User: The target is a bacterial DUF2249 domain-containing protein.

Target sequence: MSSNPNASNNEPTPVDLRPLAPPQRHATVFAALDALETGGTFVLINDHAPLPLLRRIEETWPDAFRIEFLRDGPEVWQVAIERTA

Starting nanobody: QVQLVESGGGVVQPGRSLRLSCAASGFTFSAYDMGWYRQAPGKQRELVASISSLTSETNYADSVKGRFTISRDNSKNTMYLQMNSLKPEDTAVYYCAKRDGPLHGSPDYWGQGTQVTVSS

Folding the sequences together gives this model.
Amino acid sequence: MSSNPNASNNEPTPVDLRPLAPPQRHATVFAALDALETGGTFVLINDHAPLPLLRRIEETWPDAFRIEFLRDGPEVWQVAIERTA
Amino acid sequence: QVQLVESGGGVVQPGRSLRLSCAASGFTFSAYDMGWYRQAPGKQRELVASISSLTSETNYADSVKGRFTISRDNSKNTMYLQMNSLKPEDTAVYYCAKRDGPLHGSPDYWGQGTQVTVSS
């Protein structure tokens, strides 16, 4: 269970949310996840753990996503969101 | 450095109860899903119960539903497994596991395990 720095089996380019205002962060993530195929992964970069966003994802698509913290702060959070159903 | 330390195992008669504890350190405990797993001799390690950090939702293996209860206390960085109505088939080494995220994650760090033995 290790990441390869070279892209291997669908490592996506992270989307940096930090420049976006909060409503744009939510809209960007939801649009990307809505379009994501099963097995696909969306990766975001944020300046804090985006727990309210992650809760809304689970509320919107119950049991459809797996969420992994690739980097867990304190200044930079990198979150992988994989569609599993 | 992630550390997970299980305690509370022992030898008990069928029908009795045990409470396992998992003391966690080296990571932000409240941010991650946690789970209890077990491995009986000659068997694969299996999920017993998990608890989501994000939603507080719990999941249980069918074989333990109604008898076992997982819980967590984020203020103490501790996860628990209350095991009631123990049966000989519950005999196993029980492992605490940290998962890799706050929702439906996979285990990435394990404790050393605590033995639970249920026998007459």

Advisor: All structures and outcomes here are computed predictions, not measurements.

User: With this nanobody as the template, can I order Tyr32Phe without worrying about losing binding?

Advisor: No, binding is predicted to drop. In CDR1, either ring rests against target Phe69 and Asp72, but phenylalanine lacks the hydroxyl that hydrogen-bonds to Asp72. That loss seems to outweigh new contacts from binder Thr28 and Ala31 to target Trp77. The template stays, as only improvements are carried forward.

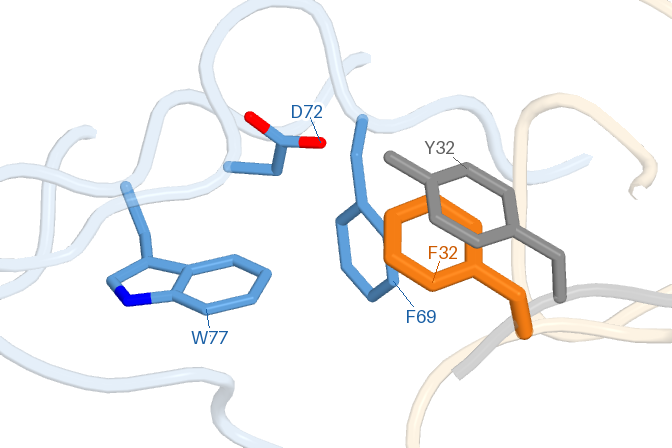
Tyr32Phe is shown with the old side chain gray, the new one orange, and target Phe69, Asp72 and Trp77 blue. Each close-up shows one of several predicted models, with close polar atoms joined by dashes; only those that persist from model to model count as bonds in the text.

User: Does Gly105Glu tighten or loosen the modelled complex?

Advisor: It loosens the modelled complex greatly. Gly105 in CDR3 only grazes target Arg66, yet this candidate cannot be placed reliably. The loop may need glycine's flexibility or small size.

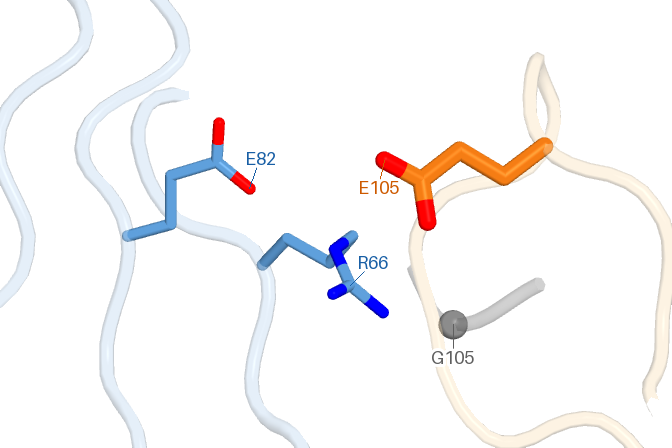
Gly105Glu is overlaid on the template's pose, with target Arg66 and Glu82.

User: Does the candidate with Leu54Ile and Pro102Asn bind more tightly than the template?

Advisor: No, far less tightly, by prediction. The binder's Leu54, in CDR2, lies against target helix residues Leu51, Leu54 and Arg55, with a backbone hydrogen bond to Arg55. Pro102 in CDR3 sits on target strand residues Ile67 and Phe69. No dependable pose emerges, and either change could be responsible.

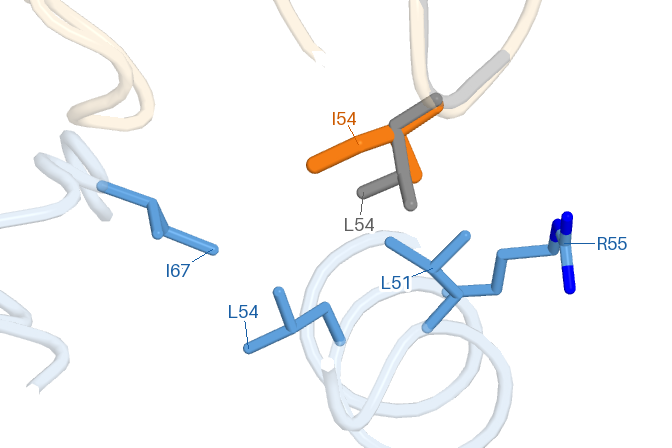
Leu54Ile is overlaid on the template's pose, with target Leu51, Leu54 and Arg55.

User: Can I order Pro102Phe with His104Pro and keep binding?

Advisor: No, expected binding falls sharply, and the pose is uncertain. His104 in CDR3 hydrogen-bonds to target Asp63 and touches target Arg66. Proline cannot offer that bond, and phenylalanine may crowd position 102, but their effects cannot be separated.

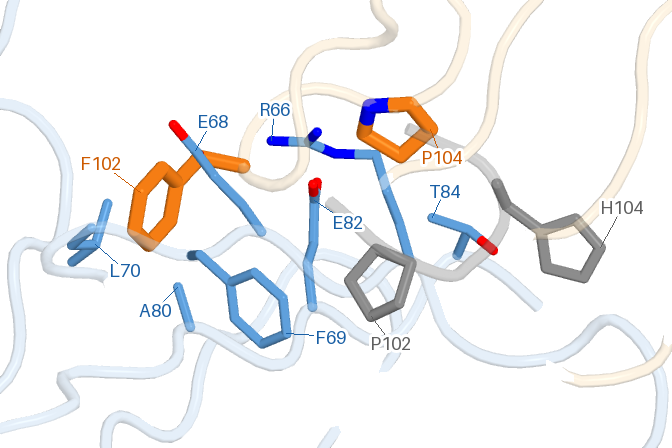
Pro102Phe and His104Pro are overlaid on the template's pose, with target Arg66, Glu68 and Phe69.

User: Do Pro102Val and Leu103Phe together tighten or loosen the complex?

Advisor: They loosen the predicted complex severely, leaving no trustworthy pose. Leu103 in CDR3 nestles against target Glu58 and Ile67, and its backbone hydrogen-bonds to that of Ile67. Both replacements are hydrophobic, which suggests that shape matters here too.

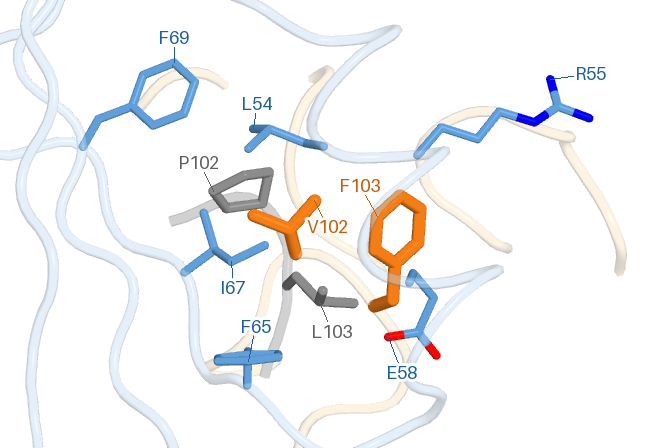
Pro102Val and Leu103Phe appear with target Glu58, Ile67 and Phe69.

User: Does the Ser106Trp candidate bind more tightly than the template?

Advisor: No, much less tightly in the model. Ser106 in CDR3 just brushes target Arg66, and with tryptophan the binder finds no convincing placement. The bulky ring may disturb the loop.

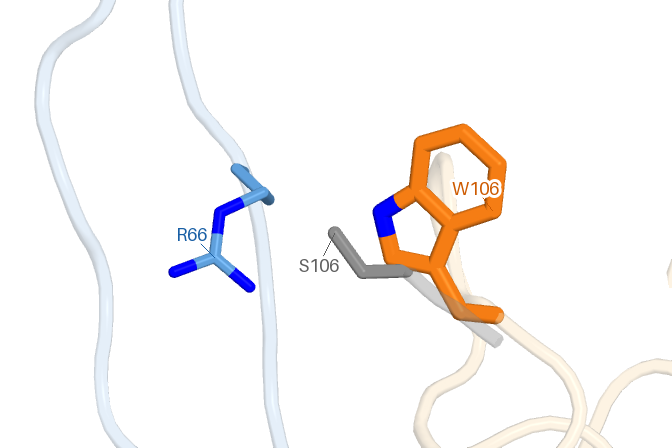
Ser106Trp appears with target Arg66.

User: Can I order Glu57Arg without losing binding?

Advisor: Yes, binding is predicted to improve. Glu57 in CDR2 puts a negative charge near target Glu58 and Asp63, whereas arginine forms salt bridges with both. Turning repulsion into attraction probably explains the gain. This candidate becomes the template.

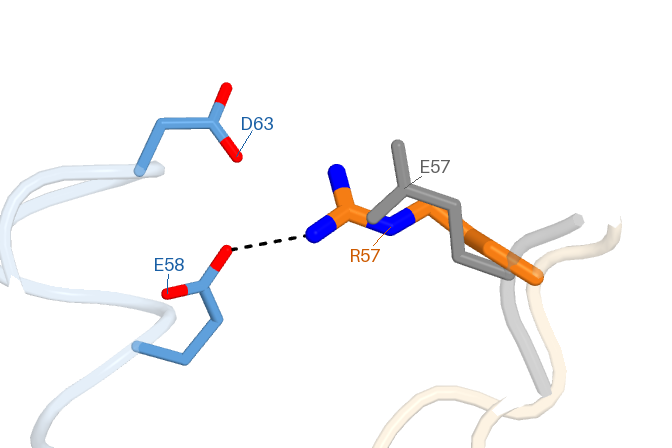
Glu57Arg appears with target Glu58 and Asp63.

User: Does Ala31Phe with Pro102Trp tighten or loosen the complex?

Advisor: It loosens the computed complex greatly, with no reliable pose. Ala31 in CDR1 scarcely reaches target Phe69, while binder Pro102 already lies against it. Two large rings may overfill this area, though neither can be blamed individually.

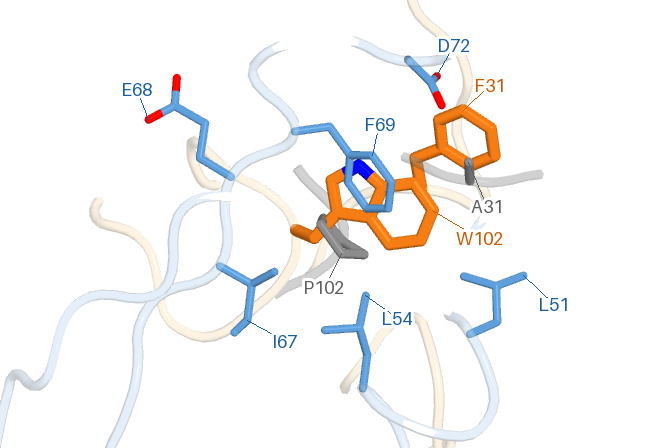
Ala31Phe and Pro102Trp appear with target Ile67, Phe69 and Asp72.

User: Does the candidate with Tyr32Gly and Leu103Ile bind more tightly than the template?

Advisor: No, predicted binding is far weaker, and the pose is unresolved. Glycine removes the ring and hydroxyl that meet target Phe69 and Asp72. Isoleucine branches close to the backbone, which might upset the pairing with target Ile67. Either could contribute.

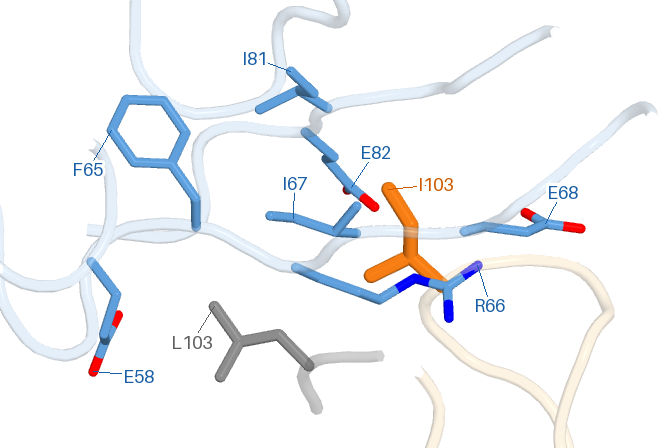
Leu103Ile is overlaid on the template's pose, with target Glu58, Phe65 and Ile67.

User: Can I order Gly101Tyr without risking binding?

Advisor: No, expect a steep drop. Gly101 in CDR3 skims target Ile67, Glu68 and Phe69, and the tyrosine candidate has no credible placement. There may be no room for a side chain so near the strand.

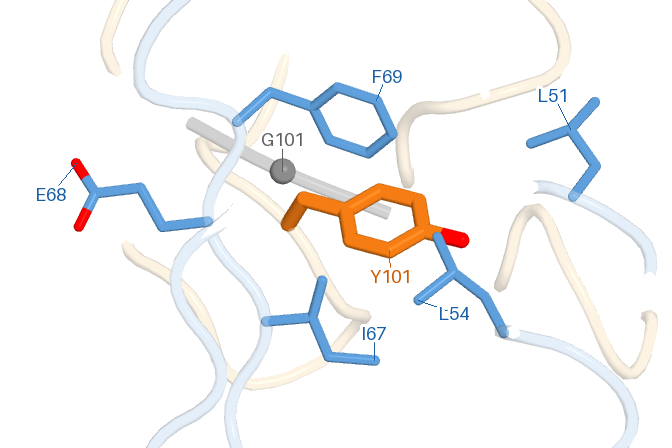
Gly101Tyr appears with target Ile67, Glu68 and Phe69.

User: Does Ala31Ile tighten or loosen the complex?

Advisor: It tightens the modelled complex greatly. Where alanine hardly meets target Phe69, isoleucine settles against both Phe69 and Trp77. It probably buries aromatic surface that a methyl group cannot cover. The change joins Glu57Arg in the template.

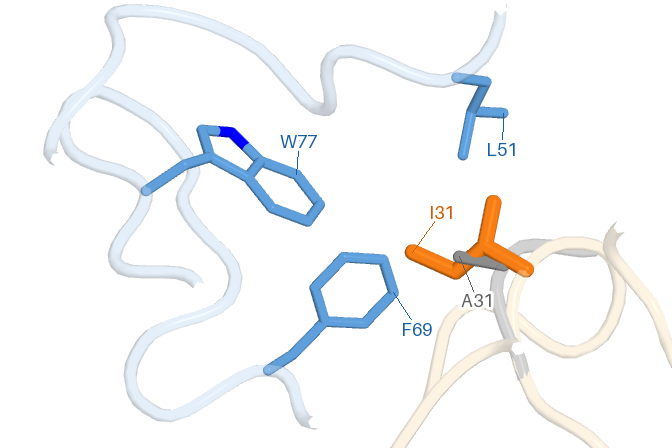
Ala31Ile appears with target Leu51, Phe69 and Trp77.

User: Does the candidate with Arg57Ala and Ser106Trp bind more tightly than the template?

Advisor: No, far less tightly, as computed. Alanine gives up the salt bridges to target Glu58 and Asp63. Trp106 leans on target Arg66, but binder Ile31 loses target Trp77. Ser106Trp also fares badly alone, so the missing bridges need not be the whole cause.

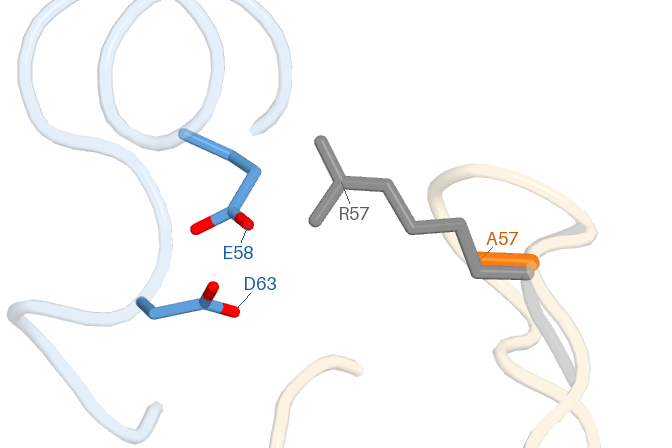
Arg57Ala appears with target Glu58 and Asp63.

User: Can I order Arg99Leu with Ser106Glu and keep binding?

Advisor: Yes, binding is expected to improve. Glu106 rests against target Arg66, which serine only brushes. The opposite charges may help, although no salt bridge is predicted. Position 99 in CDR3 has no stable target contact before or after, so contacts do not explain any part it plays. Neither change earns sole credit, and both enter the template.

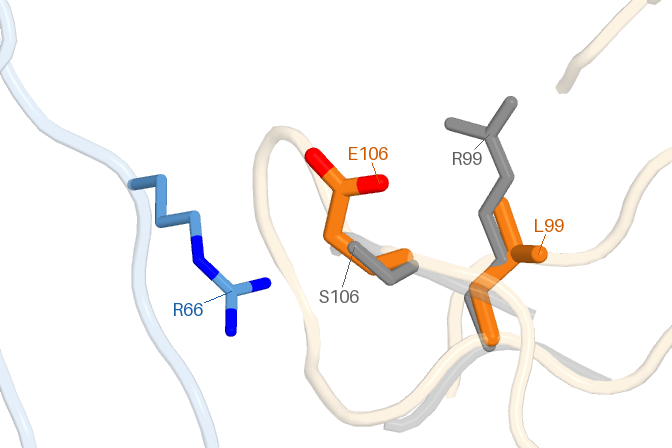
Arg99Leu and Ser106Glu appear with target Arg66.

User: Does Pro102Leu tighten or loosen the complex?

Advisor: It loosens the predicted complex drastically. Proline's fit on target Ile67 and Phe69 gives way to an uncertain pose. Every candidate replacing it fares badly, and this lone change suggests that its compact, rigid ring matters in itself.

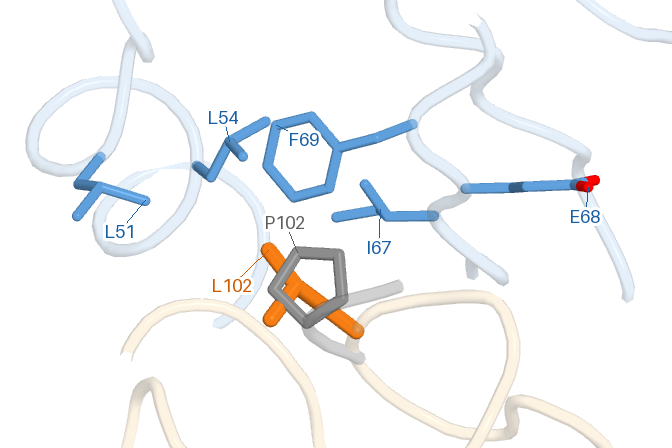
Pro102Leu appears with target Leu54, Ile67 and Phe69.

User: Does the Gly101Leu candidate bind more tightly than the template?

Advisor: No, modelled binding is much weaker. Like tyrosine, leucine leaves no reliable pose where glycine lightly meets the target strand. Either space is tight or the loop needs backbone angles that suit glycine.

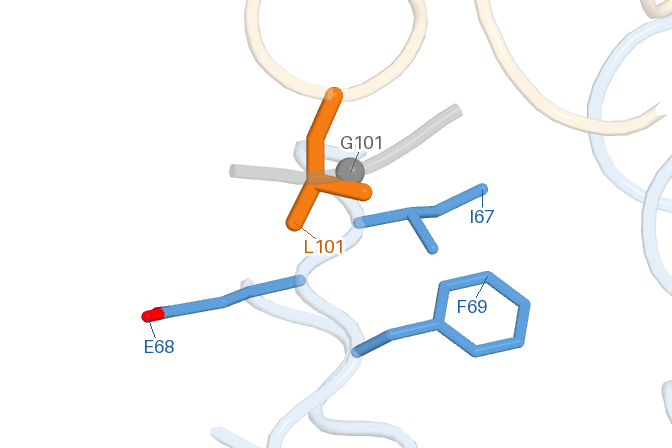
Gly101Leu appears with target Ile67, Glu68 and Phe69.

User: Can I order Tyr32Gln without losing binding?

Advisor: No, predicted binding falls steeply, and the placement is doubtful. Tyrosine covers target Phe69 and hydrogen-bonds to target Asp72. Glutamine is polar but has no ring. Given the milder loss with phenylalanine, both ring and hydroxyl appear useful.

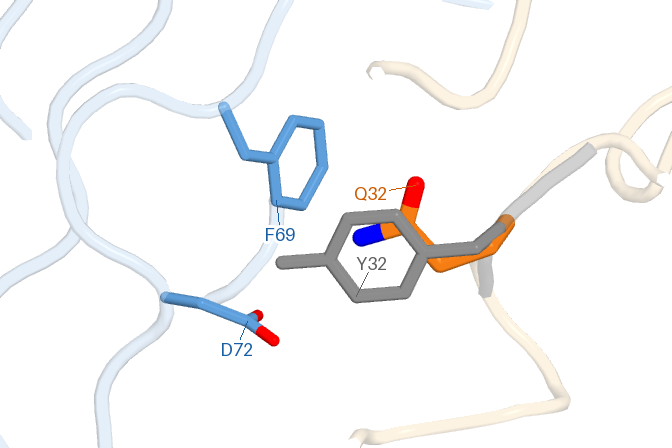
Tyr32Gln appears with target Phe69 and Asp72.

User: Does Asp100Thr tighten or loosen the complex?

Advisor: It loosens the modelled complex. In CDR3, threonine keeps the backbone hydrogen bond to target Phe69 and replaces repulsion from target Glu68 with a hydrogen bond. However, the salt bridge to target Arg66 disappears, as do binder Glu106's contact with Arg66 and binder His104's hydrogen bond to target Asp63. Those losses seem to dominate, and Asp100 stays.

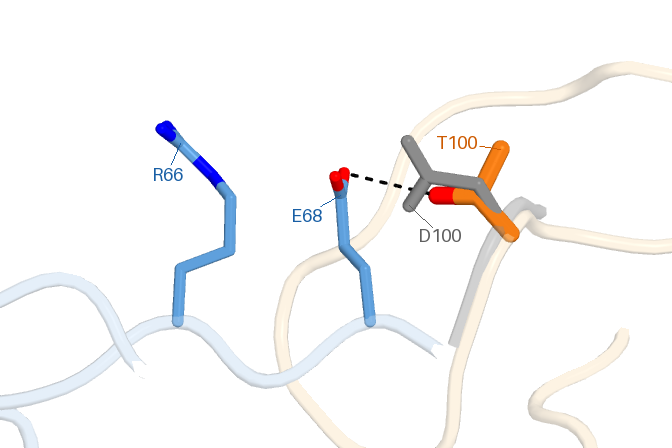
Asp100Thr appears with target Arg66 and Glu68.

User: Which design comes out best?

Advisor: The one carrying Ala31Ile, Glu57Arg, Arg99Leu and Ser106Glu, which has a confidently modelled interface and is predicted to bind far better than the start.

Its sequence: QVQLVESGGGVVQPGRSLRLSCAASGFTFSIYDMGWYRQAPGKQRELVASISSLTSRTNYADSVKGRFTISRDNSKNTMYLQMNSLKPEDTAVYYCAKLDGPLHGEPDYWGQGTQVTVSS

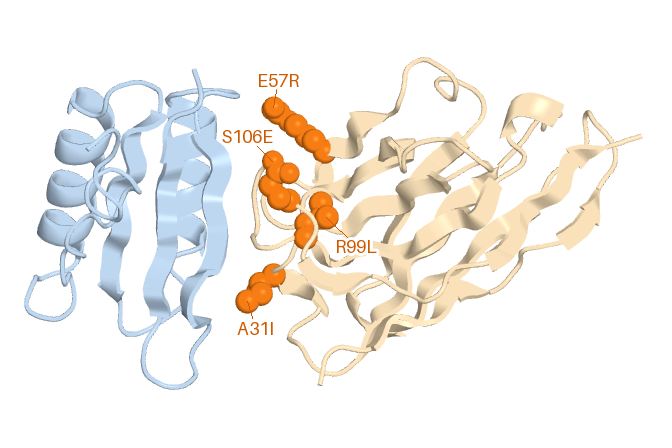
The whole final complex shows the target in pale blue, the binder in pale orange, and side chains that differ from the start as orange spheres.

User: What does this target want from a binder?

Advisor: The predictions favor a CDR3 whose backbone pairs with the target strand at Ile67 and Phe69. That loop does best with acidic Asp100 for target Arg66, tiny Gly101 and Gly105, rigid Pro102, and probably Leu103 against target Ile67 and His104 bonding to target Asp63. Glutamate at binder position 106 fits beside target Arg66, at least alongside binder Leu99.

In CDR1, they favor hydrophobic Ile31 over target Phe69 and Trp77, and Tyr32 with both ring and hydroxyl. In CDR2, Leu54 covers the target helix, and arginine beats glutamate at 57, although its salt bridges are not among the final model's contacts.

They argue against bulk at binder positions 101 and 102, glutamate at 105, tryptophan at 106, and negative charge facing target Glu58 and Asp63.